The target is an archaeal protein containing a MIP18 family-like domain. The site is a patch of loops and neighboring helical surface, met here by an antibody Fv.

Target sequence: MMKCGRIINIRFLFFSQTLWRRTVLTELEEKVRKEVGNVVDPETGLTFGQMNMITSVKETEPGVVQIEFVPSSPFCPIAFKLAMDVKNAAAKVEGVKRAIVHCRGHTMEEAINKMVNK

Starting antibody: VH: QVQLVQSGAEVKKPGASVKVSCKAFGYTFTDWLIHWVRQAPGQGLEWVGWINPEFGNTNYAQKFQGRVTMTRDTSISTAYMELSRLRSDDTAVYYCARLAGSSLEFDIWGQGTMVTVSS VL: DIQMTQSPSSVSASVGDRVTIACRASESINNFLNWYQQRPGKAPQLLIYAASKLHSGVPSRFSGSGSGTDFTLTINSLQPEDFATYYCQQGYSLPYTFGGGTKLEIK

The predicted pose of the binder on its target:
């Protein structure tokens, strides 16, 4: 059985998060990153931040935020739901006018991105 | 043969605690969340909470917060649910169930443990 | 919390009948809708997942349909072993919630 939320190497997760945190972020980018990073994966009970699934948050225009999200498996059957969770979490942050989610590293990423960003 | 086997029926007085066990067979216990669901006599199904057997982190329904504790022992592939300060309306069959990731469905259920709370 | 409403609460039917059970979510749950069969005195058993996909070993007379908020379980040629209670469950967001159940009784 294929699973999306399988636990990956914790040492790798923490190292990646440290590098991510060194990037200079706008005030909105910091708030969005925190909010999307606190989304809980329904198969592990860990946050997306702990699983290092949020790889980029960029404000490309005032209030328009681009978020890159990588599911832990390229075959994750719930990846669309996870992408929607990211979008909904970002959209709740004060100052966000539009959240655009980019699922990466999934066999269905183009279809997921089309559906989640309608 | 994948299965979850629960401890036997319990009869308790109001104010007591009960601890129900759920032993996993035929799969890697630490790879799957265990949820607990209860069913009062003649009633529907009510979600209690979950535990991640690998890390031991939990999430409880608000109704049970402060009264329920979920633990596990990975060396014997067993999950536990303890409910304290029992009341008569806690009388129910308590099920453990494995969460699957296709649509977040419960694909394997324990046989259930009847907990009767009476004075 | 997402509320799941099942209808009818009970139905009487004969062997060979076609039975339809409805489940409605209070908000969109996409296809994260699962169906369970519970025979008297037994644990629930998974019947259908992802709104329409049959769980392993489930007879083809069972089918599920719907998406968003409105879902249907259909039994096309009722058999004696199908007399049980049926529950829907949403897997979209915690807390996961169940419908109130539909008891299917022999006429």
């Amino acid at each position: 059985m294929m699973k999306c939320g399988r636990i990956i190497n914790i040492r790798f997760l923490f190292f990646s998060q440290t590098l991510w945190r060194r990037t200079v972020l706008t005030e909105l980018e910091e708030k969005v990153r925190k909010e999307v990073g606190n989304v809980v994966d329904p198969e592990t009970g860990l946050t997306f931040g702990q699983m290092n699934m949020i790889t980029s948050v960029k404000e490309t225009e005032p209030g328009v935020v681009q978020i890159e999200f990588v599911p832990s498996s390229p075959f994750c059957p719930i990846a669309f739901k996870l992408a929607m969770d990211v979008k909904n979490a970002a959209a709740k942050v004060e100052g966000v006018k539009r959240a655009i989610v980019h699922c990466r590293g999934h066999t269905m990423e183009e279809a997921i991105n089309k559906m989640v960003n309608k | 043969q994948v299965q979850l086997v629960q401890s036997g029926a319990e009869v308790k007085k109001p104010g007591a605690s009960v601890k129900v066990s759920c032993k996993a067979f035929g799969y890697t216990f630490t790879d799957w969340l265990i949820h607990w669901v209860r069913q009062a006599p003649g009633q529907g199904l009510e979600w209690v909470g979950w535990i991640n057997p690998e890390f031991g982190n939990t999430n409880y329904a608000q109704k049970f917060q402060g009264r329920v504790t979920m633990t596990r022992d990975t060396s014997i592939s067993t999950a536990y649910m303890e409910l304290s300060r029992l009341r008569s309306d806690d009388t129910a069959v308590y099920y453990c169930a494995r969460l699957a990731g296709s649509s977040l469905e419960f694909d394997i259920w324990g046989q259930g443990t009847m907990v009767t709370v009476s004075s | 919390d997402i509320q799941m409403t099942q209808s009818p609460s009970s139905v009487s039917a004969s062997v060979g009948d076609r039975v339809t059970i409805a489940c409605r979510a209070s908000e969109s749950i996409n296809n994260f809708l699962n169906w369970y069969q519970q025979r008297p005195g037994k644990a629930p058993q998974l019947l259908i997942y992802a709104a329409s996909k049959l769980h392993s070993g489930v007879p083809s007379r069972f089918s599920g349909s719907g998406s968003g908020t409105d879902f249907t379980l259909t039994i096309n040629s009722l058999q004696p072993e199908d007399f049980a209670t049926y529950y829907c469950q949403q897997g979209y967001s915690l807390p996961y919630t169940f419908g109130g159940g539909t008891k299917l009784e022999i006429k």

All structures and binding effects described here are computed, not measured. Residues are numbered sequentially along each chain, not by an antibody scheme.

The first mutant combines heavy-chain Phe55Asn with light-chain Phe32Trp. Phe55 rests on the target's Ile7 and Leu46, and Phe32 on its Ile78 and Lys81. Predicted affinity falls sharply, and no reliable pose emerges. Lost hydrophobic contact or crowding by tryptophan could be responsible. The starting design remains the running best.

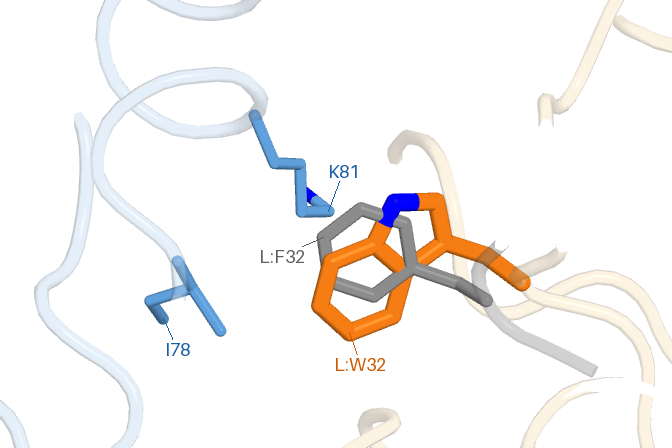
Light-chain Phe32Trp beside target Ile78 and Lys81, with the old side chain gray, the new one orange and target residues blue. Here and below, any dashes link polar atoms that lie close in one sampled model; the text follows the consensus of the predictions, so the two can differ.

Light-chain Asn31Phe replaces a CDR-L1 residue that has no stable contact with the target. Computed binding is about the same, and the replacement is not kept. The phenylalanine finds no steady partner either, while some contacts elsewhere lapse, including the salt bridge from heavy-chain Asp31 to target Arg6.

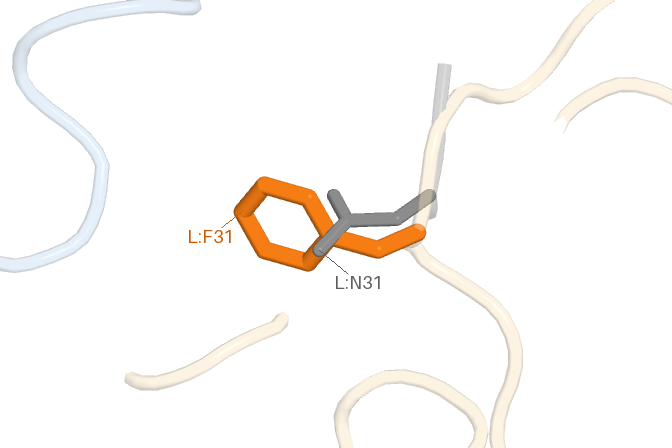
Light-chain Asn31Phe, with no target residue close enough to draw.

Next come light-chain Phe32Leu and Ser93Asn. Phe32 lies against target Ile78 and Lys81, while Ser93 has no lasting contact. The calculation strongly favors the pair, which joins the running best. Leu32 still packs against Lys81, and Asn93 hydrogen-bonds to it. Lysine offers both a greasy stem and a polar tip, so this combination plausibly suits it, though neither replacement can be credited alone.

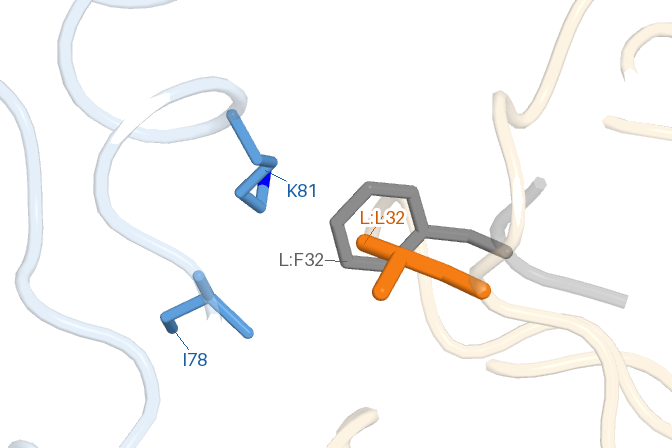
Light-chain Phe32Leu beside target Ile78 and Lys81.

Light-chain Tyr49Val alters a framework residue that leans on target Met1. Computed binding goes down steeply. Valine makes no consistent target contact, suggesting that it is too short to stand in for the aromatic ring.

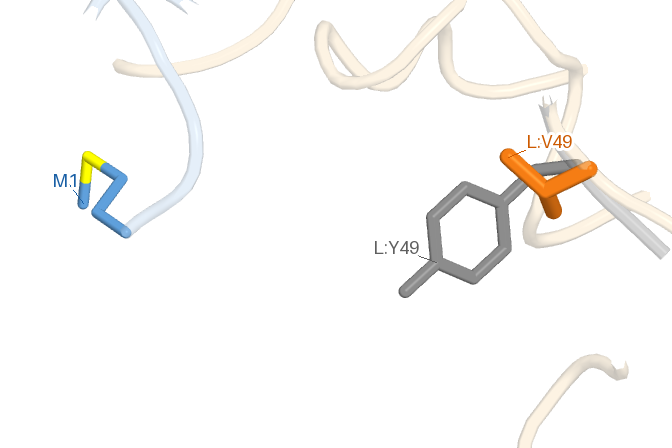
Light-chain Tyr49Val beside target Met1.

Heavy-chain Ser103Gly is paired with light-chain Asn30Ser. Ser103 grazes target Ile78, and Asn30 sits against target Phe80. Predicted affinity holds roughly level, so neither is carried forward. Gly103 has no stable contact and Ser30 only brushes Phe80, which suggests the original contacts contribute little.

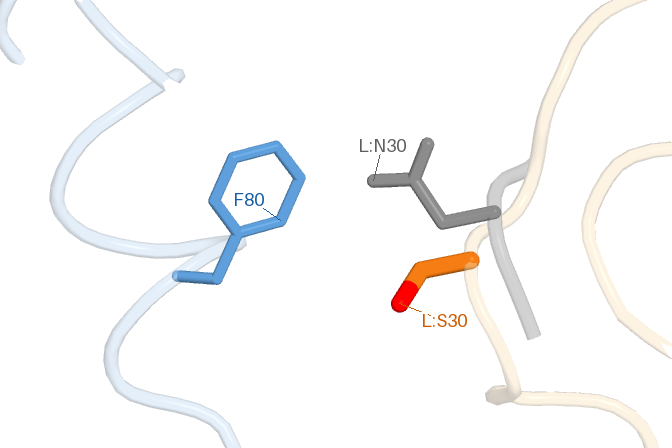
Light-chain Asn30Ser beside target Phe80.

Another mutant joins heavy-chain Gly101Lys to light-chain Asn93Tyr. The CDR-H3 glycine skims target Glu43, Pro77 and Ile78, while the asparagine hydrogen-bonds to target Lys81. The pair is expected to reduce affinity greatly. No dependable pose is available to explain this, but lysine may not fit where glycine does, and tyrosine may forfeit the hydrogen bond.

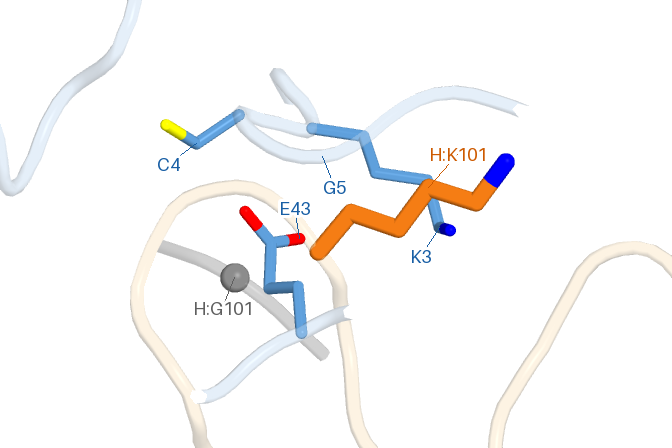
Heavy-chain Gly101Lys laid onto the earlier design's pose, near target Lys3, Cys4, Gly5 and Glu43.

Heavy-chain Leu33Lys and Glu54Tyr follow. Leu33 nestles against target Glu43 and Thr44, whereas Glu54 has no regular partner. This mutant is heavily disfavored by the calculation, and its placement is uncertain. Lysine near a glutamate looks attractive on paper, but partly burying a charge may cost more than it returns. The tyrosine could also be at fault.

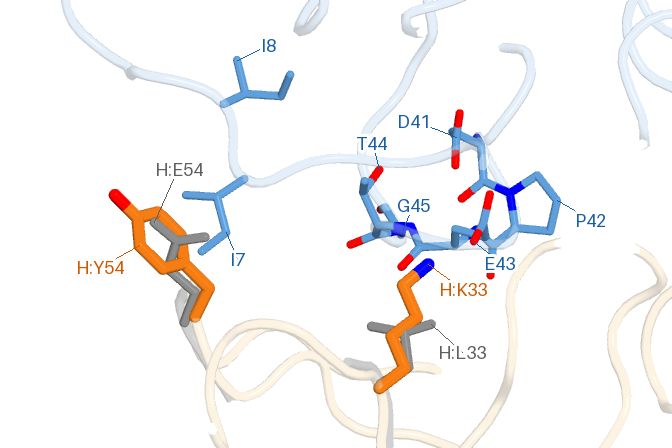
Heavy-chain Leu33Lys and Glu54Tyr laid onto the earlier design's pose, near target Ile7, Ile8 and Asp41 through Gly45.

Heavy-chain Trp32Tyr and Leu104Gly shrink two side chains, one touching target Lys3 and the other target Pro42 and Ile78. Predicted affinity drops a long way, with no trustworthy pose. Glycine probably leaves a gap where leucine spans two target loops, although the smaller ring at position 32 may matter too.

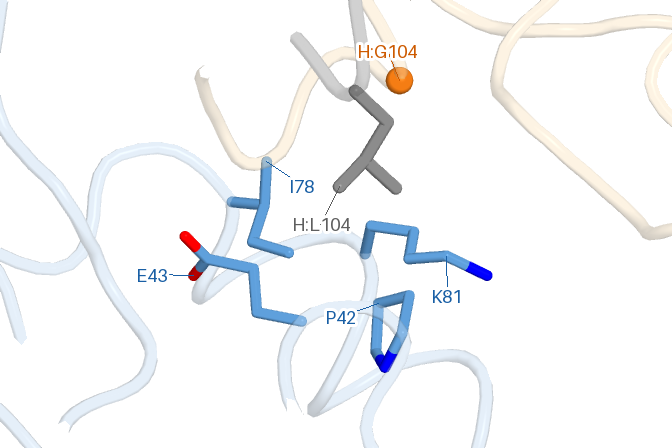
Heavy-chain Leu104Gly laid onto the earlier design's pose, near target Pro42, Glu43, Ile78 and Lys81.

Heavy-chain Ala100Gly arrives with light-chain Asn30Met. Ala100 has no persistent target contact, and Asn30 meets target Phe80. Computed binding goes up, and both replacements enter the running best. Gly100 also lacks a partner, but Met30 reaches across target Phe80, Lys81, Met84 and Met115. A flexible, nonpolar side chain on this largely hydrophobic helical patch is the likely explanation, though an effect of glycine on CDR-H3 cannot be excluded.

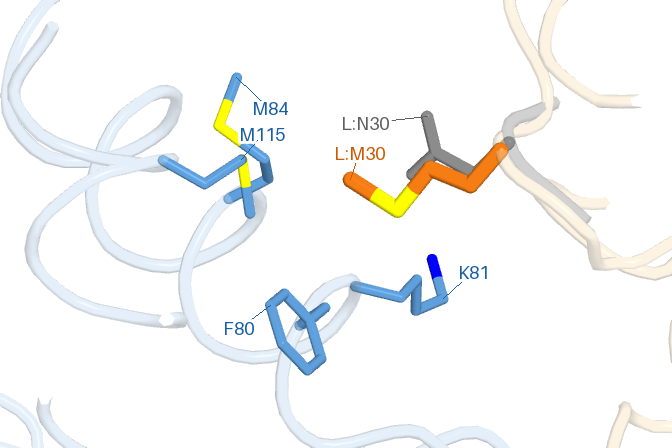
Light-chain Asn30Met beside target Phe80, Lys81, Met84 and Met115.

The next replacements are heavy-chain Trp32Glu and Asn52Val. Trp32 lies along target Lys3, and Asn52 hydrogen-bonds to the backbone of target Thr44. The calculation strongly disfavors them. Glu32 forms a salt bridge with Lys3, Val52 touches target Gly45, and new packing appears elsewhere. These gains apparently cannot offset losing the tryptophan's surface, the Asn52 hydrogen bond and a backbone hydrogen bond from heavy-chain Asp31 to Lys3.

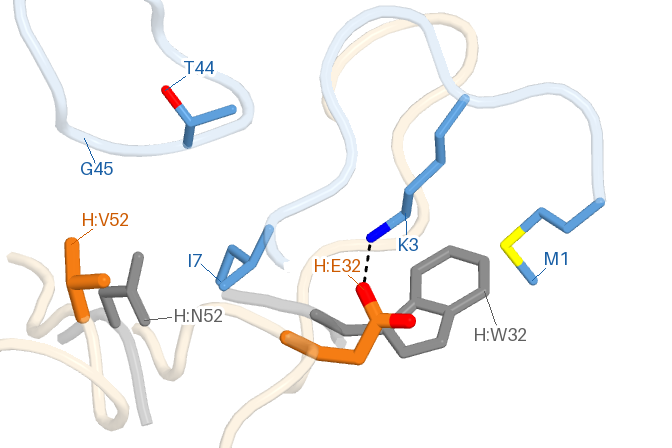
Heavy-chain Trp32Glu and Asn52Val near target Met1, Lys3, Ile7, Thr44 and Gly45.

Heavy-chain Leu104Tyr is combined with light-chain Tyr92Ser. Leu104 contacts target Pro42 and Ile78, while Tyr92 presses on target Lys81 and hydrogen-bonds to it through its own backbone. A large fall in predicted affinity follows, and the complex cannot be modelled with confidence. Tyrosine may be too bulky for the leucine's space, and serine could keep a backbone bond but hardly replace a ring's packing.

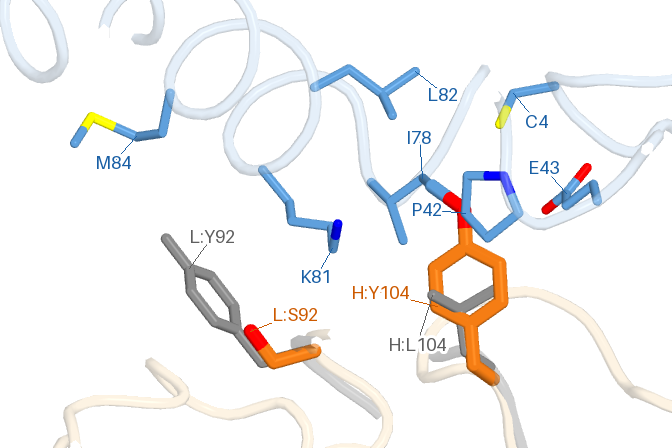
Heavy-chain Leu104Tyr and light-chain Tyr92Ser among target residues including Pro42, Ile78 and Lys81.

Heavy-chain Leu33Pro comes with light-chain Tyr96Phe. Leu33 covers target Glu43 and Thr44, and Tyr96 just reaches target Pro42. Together they are expected to reduce affinity severely, and no convincing pose results. Proline may distort CDR-H1 and give up leucine's packing, but the lost tyrosine hydroxyl is not tested separately.

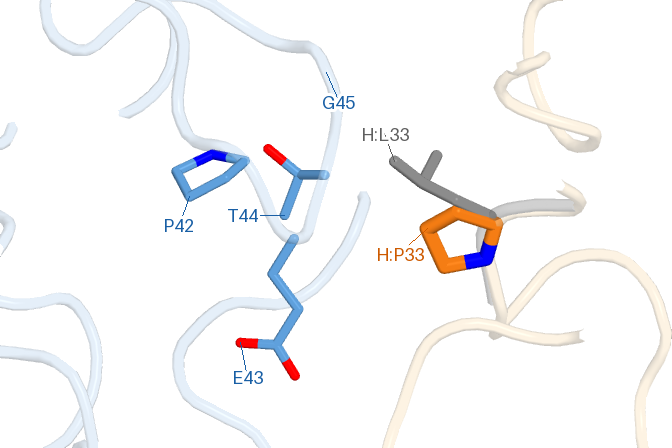
Heavy-chain Leu33Pro laid onto the earlier design's pose, near target Pro42 through Gly45.

Light-chain Asn31Phe now returns on the current running best, where Asn31 still has no stable target contact. Predicted affinity rises, and the replacement is kept. Phe31 only grazes target Pro77, and heavy-chain Glu54 loses a contact with target Ile7, so the contacts do not readily explain the gain. Because the same replacement was neutral earlier, its value seems to depend on the intervening changes, perhaps its new neighbors Met30 and Leu32.

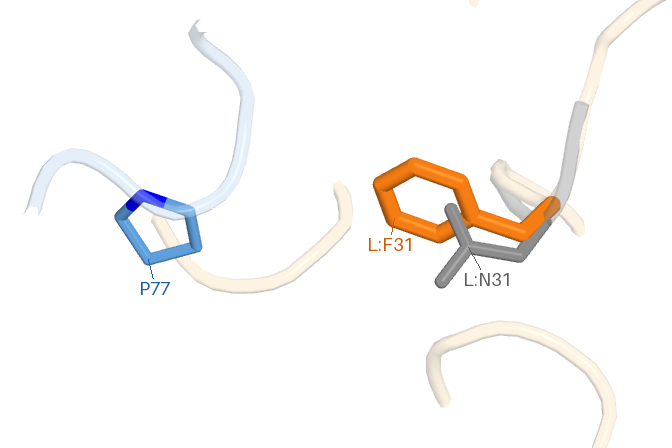
Light-chain Asn31Phe beside target Pro77.

Heavy-chain Asn57Gly and Leu104Val are tried together. Asn57 hydrogen-bonds to the target backbone at Thr44 and Gly45, and Leu104 bridges target Pro42 and Ile78. Computed binding goes far down. Gly57 loses hold of the loop, Val104 retains only Pro42, and light-chain Asn93 no longer bonds to target Lys81. Both new side chains seem too short for their jobs.

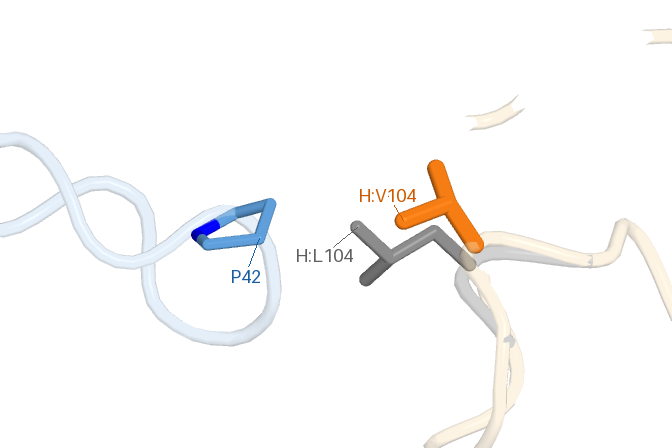
Heavy-chain Leu104Val beside target Pro42, with the old binder laid onto the new pose.

Heavy-chain Asn52Ser and light-chain Asn93Tyr replace asparagines that hydrogen-bond to the target's Thr44 backbone and Lys81, respectively. This mutant is disfavored by the calculation. Ser52 merely brushes Thr44, heavy-chain Leu33 slips off that residue, and Tyr93 bonds to target Asn88 instead. The new bond apparently does not repay those lost.

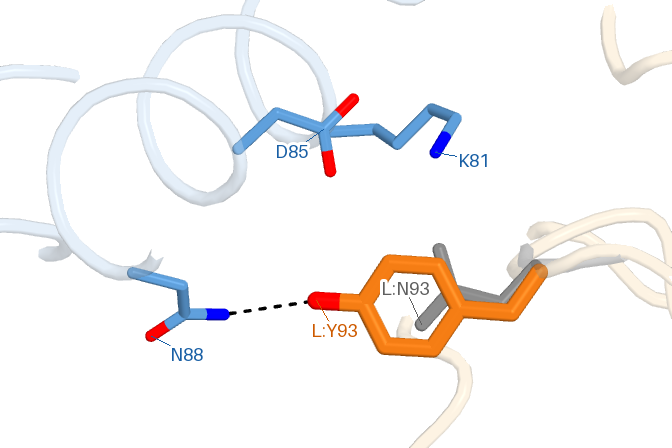
Light-chain Asn93Tyr near target Lys81, Asp85 and Asn88, with the old binder laid onto the new pose.

The best design overall carries heavy-chain Ala100Gly and light-chain Asn30Met, Asn31Phe, Phe32Leu and Ser93Asn. Its predicted affinity is far above the starting design's, and its interface is modelled with confidence.

Final antibody: VH: QVQLVQSGAEVKKPGASVKVSCKAFGYTFTDWLIHWVRQAPGQGLEWVGWINPEFGNTNYAQKFQGRVTMTRDTSISTAYMELSRLRSDDTAVYYCARLGGSSLEFDIWGQGTMVTVSS VL: DIQMTQSPSSVSASVGDRVTIACRASESIMFLLNWYQQRPGKAPQLLIYAASKLHSGVPSRFSGSGSGTDFTLTINSLQPEDFATYYCQQGYNLPYTFGGGTKLEIK

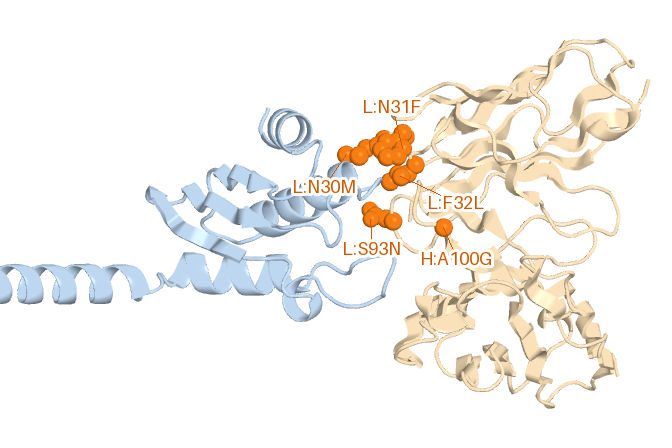
The final complex, with the target pale blue, the binder pale orange and side chains that differ from the start as orange spheres.

The predictions favor a binder that holds two parts of this target. Along the target's Pro42 to Leu46 loop, they favor heavy-chain asparagines at 52 and 57 for hydrogen bonds to the backbone, surrounded by hydrophobic Leu33, Trp50 and Phe55, with Leu104 reaching across to target Ile78. On the helical surface, they favor a long nonpolar side chain at light-chain 30, with light-chain Leu32, Tyr92 and Asn93 supplying packing and hydrogen bonds around target Lys81. In that setting, phenylalanine is preferred to asparagine at light-chain 31.

The calculations argue against trimming light-chain Tyr49 to valine. With less certainty, since the replacements come in pairs, they also discourage charges at heavy-chain 32, 33 or 101, proline at 33, resizing Leu104, and trading away the hydrogen-bonding asparagines.